A binder to this site on a collagen-like protein from Salinimicrobium faces a mixed surface: strands carrying both hydrophobic and polar side chains, bordered by loops with acidic groups. The chemical problem is to bury nonpolar surface without leaving polar groups stripped of water and short of partners.

Target: MKKIFFLFALVSFSLTSCSDDGEVGPQGPPGQPGVNILGQTFGDLTARNFTFDSDFNLYNHFFQIPADVEIYESDAILAYRLEVIDNVETWNLLPKSYFLEDGRIIQYSFNHTDEDVEVLITGNFDLETLSEDYLQNQYFKFVVVPSEFIDEMSIDISDHDAVMQALDIQ

Starting nanobody: QVQLQESGGGLVQAGGSLRLSCAASGSISSIFAAGWYRQAPGKEREFVAAILITGETGYADSVKGRFTISRDNAKNTVYLQMNSLKPEDTAVYYCAVNEDVNNPWEYWGQGTQVTVSS

The predicted pose of the binder on its target:
């Protein structure tokens, strides 16, 4: 059912223990704990082996969520893809579409369970002809964010650096 | 049934401008992507420009800086503003749309003639 799932990314999850131990010697005001990490990352994963699915004309790849990352039902996952253009790195929020030559379009998107994240490549042409440049050496970062954090913050989630700074994550 | 109606073509002198429109009607819920293609006599159809529902655009190198694609989602209409027209822009211009990124270009217009005289 993984292929049907790419149309709708909403999922529910089981509760597990908290894995927040990212506080580093920093100290907050008296009477309050030190700086807490409001979100979690399981980042910098590479996808070197996208798998083509000819029945649905898509590529996919699965990333395992580390056992120490906690995902609650009220959490959201943000996913970013690394692009390097003229030696400048940018993290681009998924879903993200790209124009190829001759009117061809692809999109990177994702869905997840409490155990893994599935990254998908879809498009408006026969993807078996897709250049390896879009399949090999792809880098992704996933950020677990409490949903109320997004609603209460005036942060553009497409701005990766702003999100990392607001969550106090390096 | 979805129908696309192009308009705005015609005869124009080199250096001039035209604005093409493509109105989508029928049982279409939204336009994920819209594009313009052109075909000169004896040549294969070639890509001109496309626009996504996000507003992102792509252009063929031969028209970059001269042509601008835009969309009005409330009217289900796509536009191609063509400036600094050249005789080599002479072609039949076709509009195409799809409702989903996973689909090939699903719907095509009948085309509108653009003729650029020197």

Structures and changes in binding are all computed, not measured in the laboratory. Numbering runs sequentially along each chain, not by an antibody scheme, and residues belong to the binder unless marked as the target's.

Initially, framework Y37 and F47 meet the loop at target D102. In CDR2, A50 and L52 rest on target F99, while in CDR3, V101 and N102 reach target Q107 and T122. Each trial modifies the best design so far, called the reference.

Trial 1 introduces E56M+N98L+E106D, and the binder ends up with better predicted binding. CDR2 position 56 trades a salt bridge with target K96 for packing against target F99, a natural partner for methionine. In CDR3, position 98 still only grazes target N124, and 106 still has no steady contact. Methionine plausibly explains the gain, though its effect is not isolated. All three changes enter the reference.

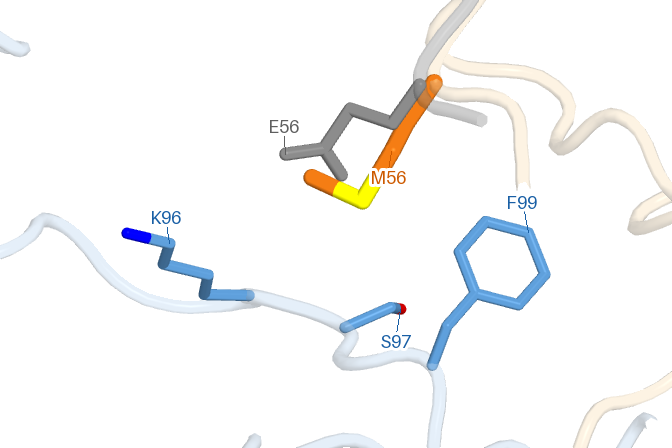
E56M near target K96, S97 and F99, with the old side chain gray, the new one orange and target residues blue. The close-ups each come from a single predicted structure, whose polar contacts are dashed; the text counts only contacts that most of the models share.

The takeaway for trial 2, A50T+M56R+N102Q, is that predicted binding deteriorates sharply. A50 and M56 ordinarily cover target F99, and N102 meets target T122, but the variant cannot be placed reliably. Polar and charged groups may suit the aromatic ring poorly. The reference stands.

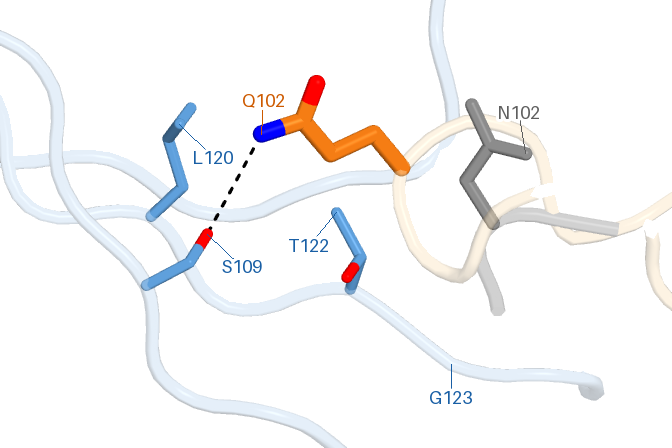
N102Q near target S109, L120, T122 and G123.

In trial 3, F32K+N102S is predicted to render the binder far less potent. In the reference, F32 of CDR1 brushes target S97, I105 and Q107, and N102 lies against target T122. The variant has no dependable pose, so the cost could lie in the added charge, the shortened side chain or both.

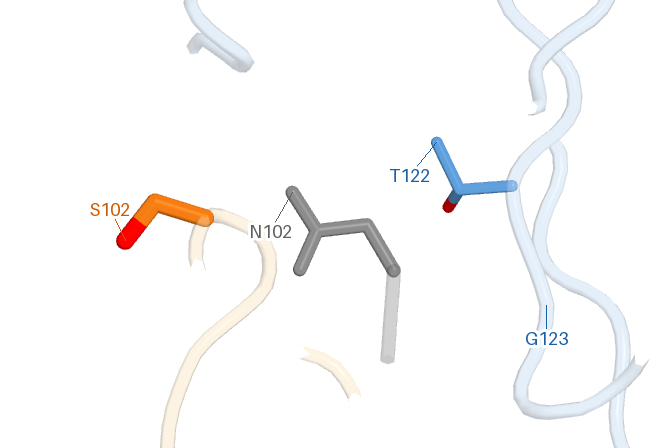
N102S laid onto the reference pose, beside target T122 and G123.

Versus the reference, trial 4's V101I+N102T variant is predicted to be the stronger binder. Position 101 shifts its packing from target Q107 to target I105 and G123, keeping a backbone hydrogen bond with target N124 while losing that with target G123. T102 preserves the contact with target T122. Isoleucine's extra carbon may improve the nonpolar fit, although threonine could also contribute. Both are kept.

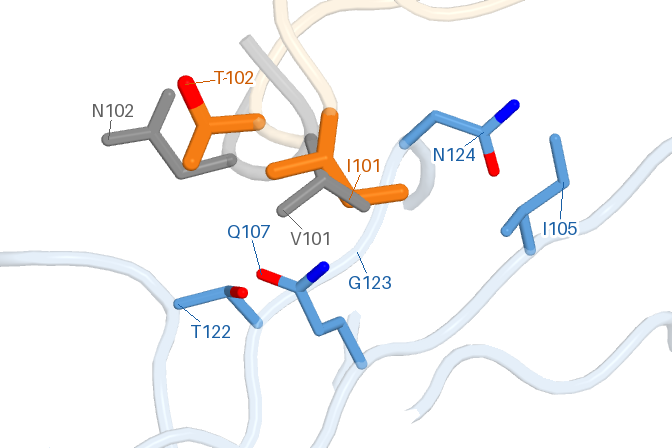
V101I+N102T among target I105, Q107, T122, G123 and N124.

When introduced in trial 5, I101K greatly impairs modelled binding. Isoleucine's packing against target I105 and G123 gives way to an uncertain pose. This lone change suggests that the spot cannot repay the cost of pulling a charged amine out of water.

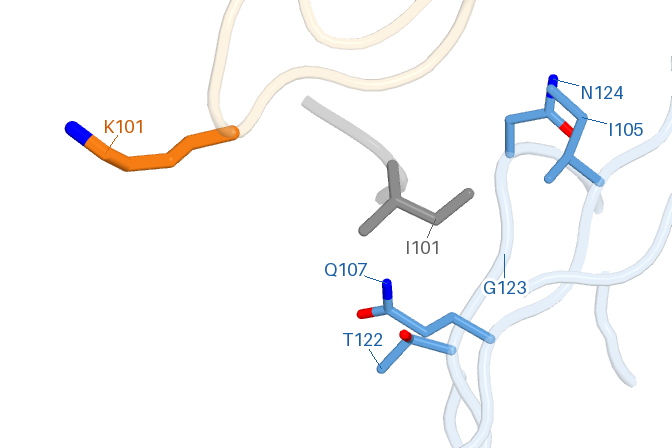
I101K laid onto the reference pose, near target I105, Q107 and G123.

As for trial 6, A50I+G58M, the binder is expected to bind worse. I50 reaches beyond target F99 to target G103 and I105, and M58 in CDR2 presses on that ring, which glycine only skims. CDR3 also gains contacts, but I101 loses its backbone hydrogen bond with target N124. The added bulk may shift the binder, so more contact need not mean a better fit.

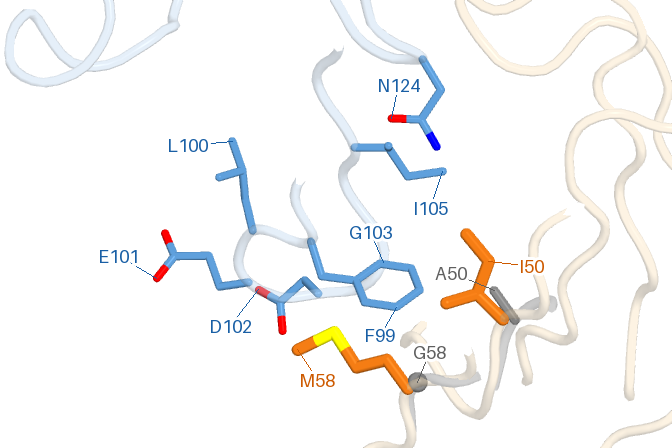
A50I+G58M near target F99, G103 and I105, with the old binder laid onto the new pose.

For trial 7, L52N+P104S, the takeaway is a steep fall in predicted binding. L52 normally rests on target F99, while P104 in CDR3 lightly touches target N124. No reliable pose emerges, perhaps because asparagine is a poor partner for the ring or because losing proline loosens the loop.

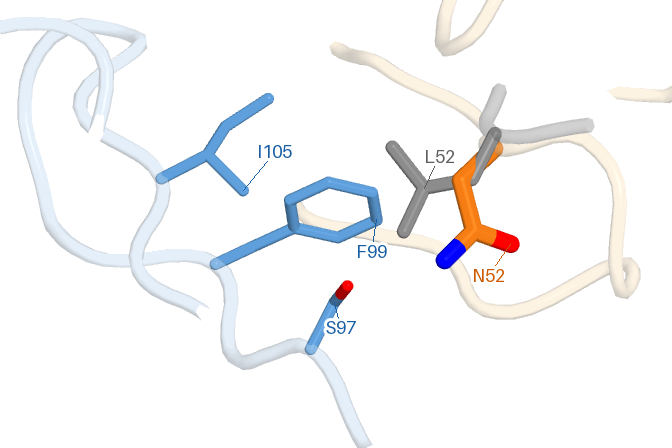
L52N beside target S97, F99 and I105.

In trial 8, F32Y+L98D renders the binder much less potent in the prediction. In the reference, F32 sits at the interface's edge and L98 now packs against target N124. The variant's placement is uncertain. Burying a carboxylate at 98 could be costly, but tyrosine's hydroxyl may share the blame.

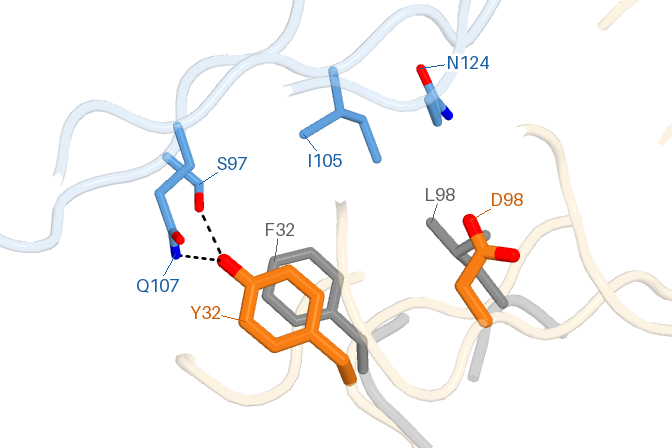
F32Y+L98D near target S97, I105, Q107 and N124.

Against the reference, trial 9's N103Y variant is computed to be the stronger binder. Where asparagine in CDR3 only grazes target G123 and N124, tyrosine lies along target N124, F125 and D126. I101 gains packing on target Q107 but loses its backbone hydrogen bond, and L98 and T102 loosen their contacts. The broad ring's coverage of the loop apparently outweighs these losses. Y103 is carried forward.

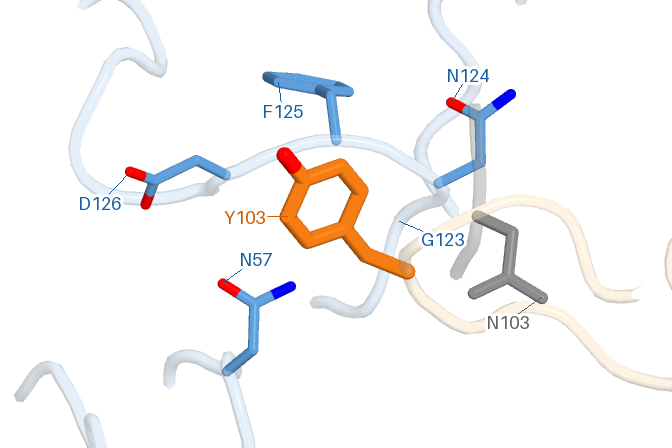
N103Y beside target N57, G123, N124, F125 and D126.

Introduced in trial 10, G58D+Y103P severely impairs predicted binding. Proline keeps none of tyrosine's hold on the target loop, and aspartate brings a charge against target F99, which glycine hardly touches. L98 regains its packing on target N124, but losing the ring probably matters more.

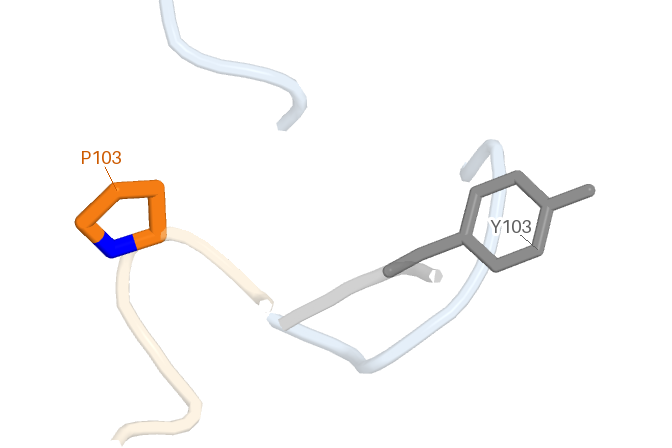
Y103P, with the old binder laid onto the new pose and no target residue close enough to draw.

With trial 11, I53L+D100N+T102V, the binder ends up with far worse modelled binding. CDR2 position 53 makes no steady contact either way, and 102 remains marginal. CDR3 position 100 exchanges packing on target F8 for a glancing touch on target V11, and Y103 loses target D126. These modest shifts do not readily explain so large a drop.

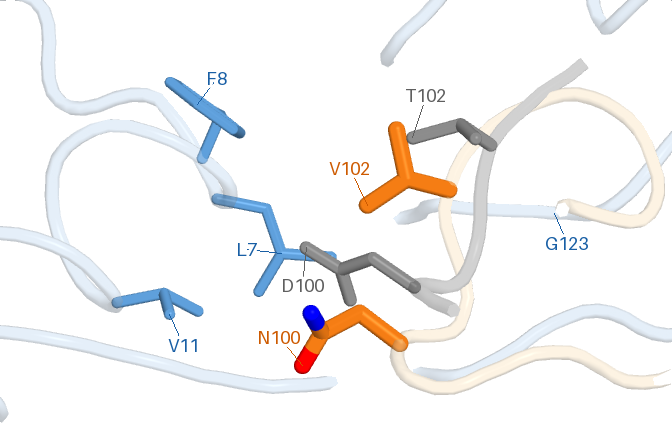
D100N+T102V near target L7, F8, V11 and G123.

The takeaway for trial 12, G58V+T102L, is that computed binding deteriorates greatly. G58 only skims target F99, as T102 does target G123 and N124, yet the variant finds no convincing pose. These small residues may matter through loop shape more than contact.

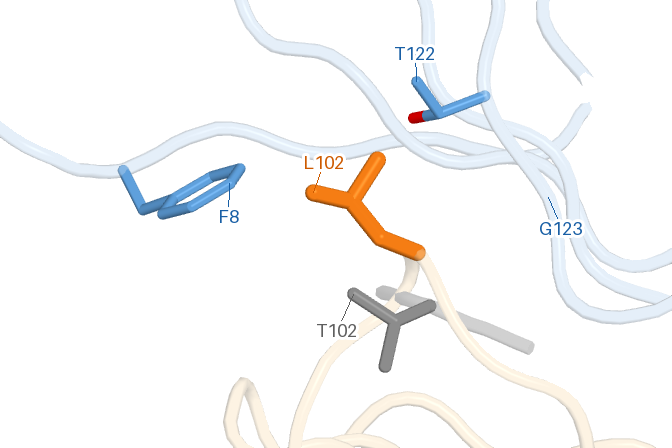
T102L near target F8, T122 and G123.

In trial 13, F32L+T102I is expected to render the binder far less potent. F32 lightly touches target S97 and Q107, and T102 is similarly peripheral. The variant, lacking the ring and the hydroxyl, cannot be placed with confidence, and the contacts leave the cause unclear.

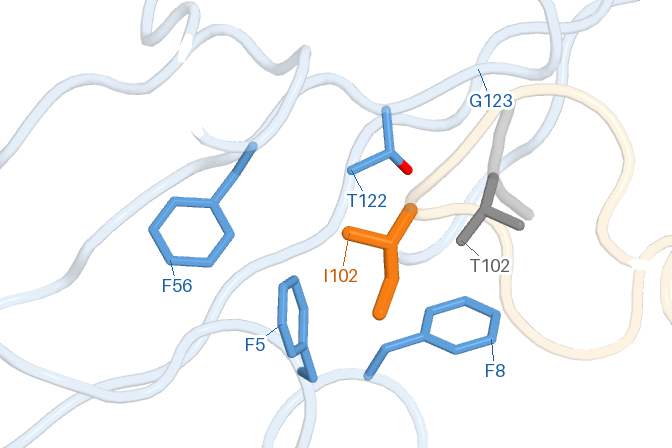
T102I near target F5, F8, F56, T122 and G123.

Versus the reference, trial 14's A50V+D100L+W105L variant is predicted to be much the weaker binder. The original residues meet target F99, F8 and, faintly, N124, respectively, while the new contacts are uncertain. Crowding at 50 or a reshaped CDR3 could be responsible.

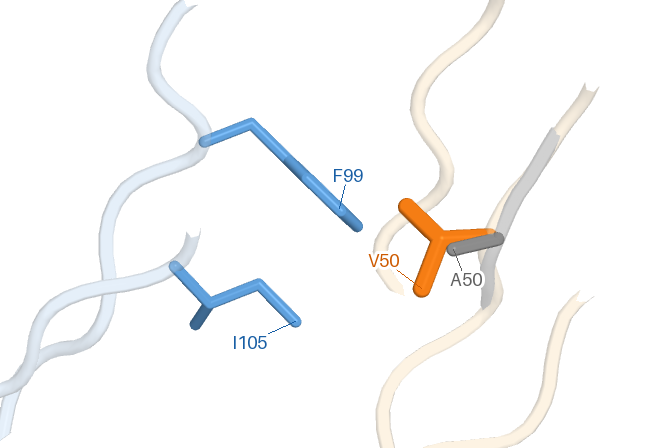
A50V laid onto the reference pose, beside target F99 and I105.

When introduced in trial 15, L98Y+D100E strongly impairs predicted binding. L98 borders target N124 and D100 rests on target F8, but no trustworthy pose survives their replacement. Charge is conserved, so size or geometry is the likelier problem.

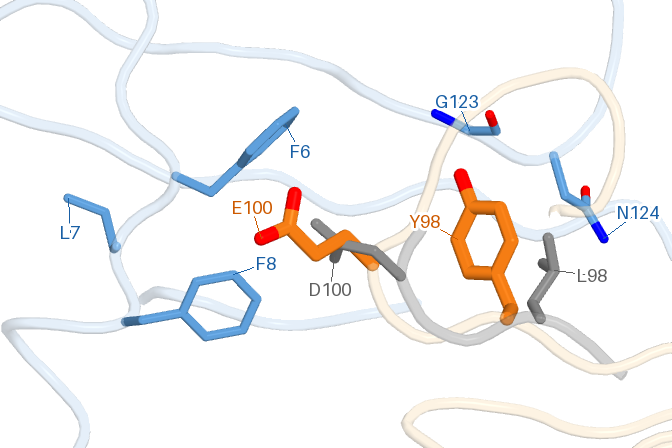
L98Y+D100E near target F6, L7, F8, G123 and N124.

As for trial 16, A50D+G58T+D100Q, modelled binding ends up far worse. The changes replace the small residues beside target F99 and the aspartate against target F8, leaving the pose unresolved. A carboxylate facing target F99 is one plausible liability.

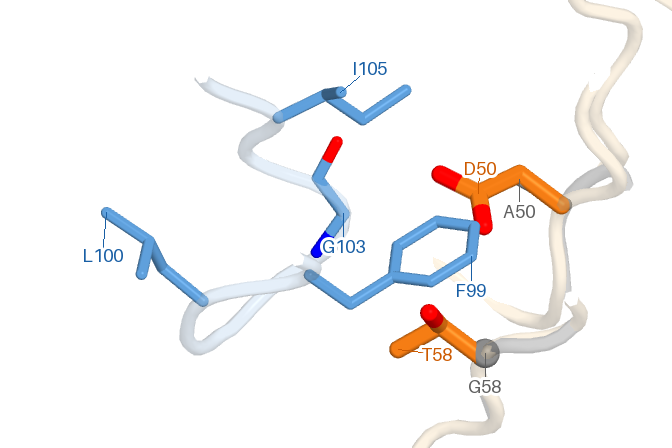
A50D+G58T laid onto the reference pose, near target F99, L100, G103 and I105.

For trial 17, T54D+I101L, the takeaway is that predicted binding improves. Leucine retains isoleucine's contacts with target I105, Q107, T122 and G123 and adds target I106 and N124, while F32 settles against target Q107. CDR2 position 54 has no steady contact before or after, so leucine's different branching is the likelier, though unproven, cause. Both changes are kept.

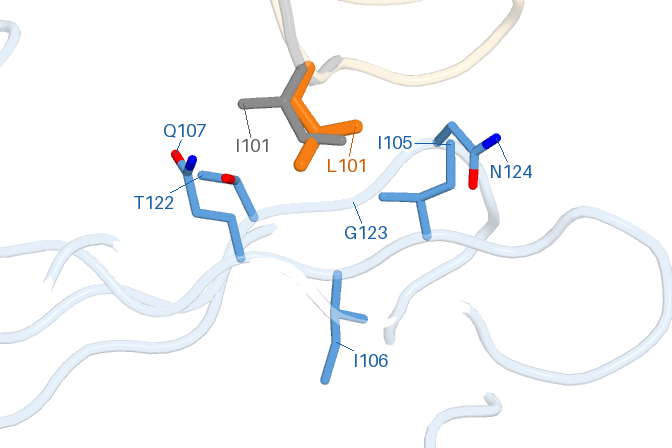
I101L among target I105, I106, Q107, T122, G123 and N124.

The best design overall thus carries T54D+E56M+N98L+V101L+N102T+N103Y+E106D. Its interface is modelled with confidence, and it is predicted to bind far better than the starting nanobody.

Final design: QVQLQESGGGLVQAGGSLRLSCAASGSISSIFAAGWYRQAPGKEREFVAAILIDGMTGYADSVKGRFTISRDNAKNTVYLQMNSLKPEDTAVYYCAVLEDLTYPWDYWGQGTQVTVSS

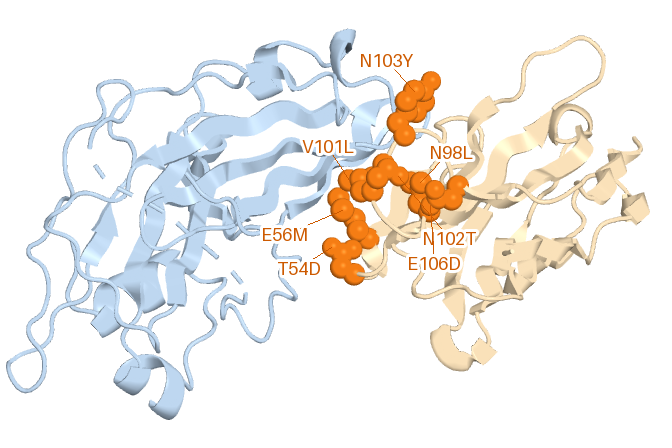
The final complex, with the target pale blue, the binder pale orange and side chains that differ from the start as orange spheres.

The predictions favor nonpolar packing on this target's strands and an aromatic ring along its loop. In CDR3, that means an aliphatic residue, such as leucine, at 101 against target I105 and its neighbors, and tyrosine at 103 across target N124 to D126. These are the positions tested by single changes. In CDR2, small A50 and hydrophobic L52 and M56 surround target F99, while F32 covers target Q107 and framework F47 covers target D102 and G103.

The predictions argue against lysine at 101 and, less certainly because the changes come in groups, against proline at 103, polar replacements around target F99 and added bulk at 50 or 58. They also favor leaving F32, L98, D100 and T102 in place, since even a light contact is no assurance that a position is free to vary.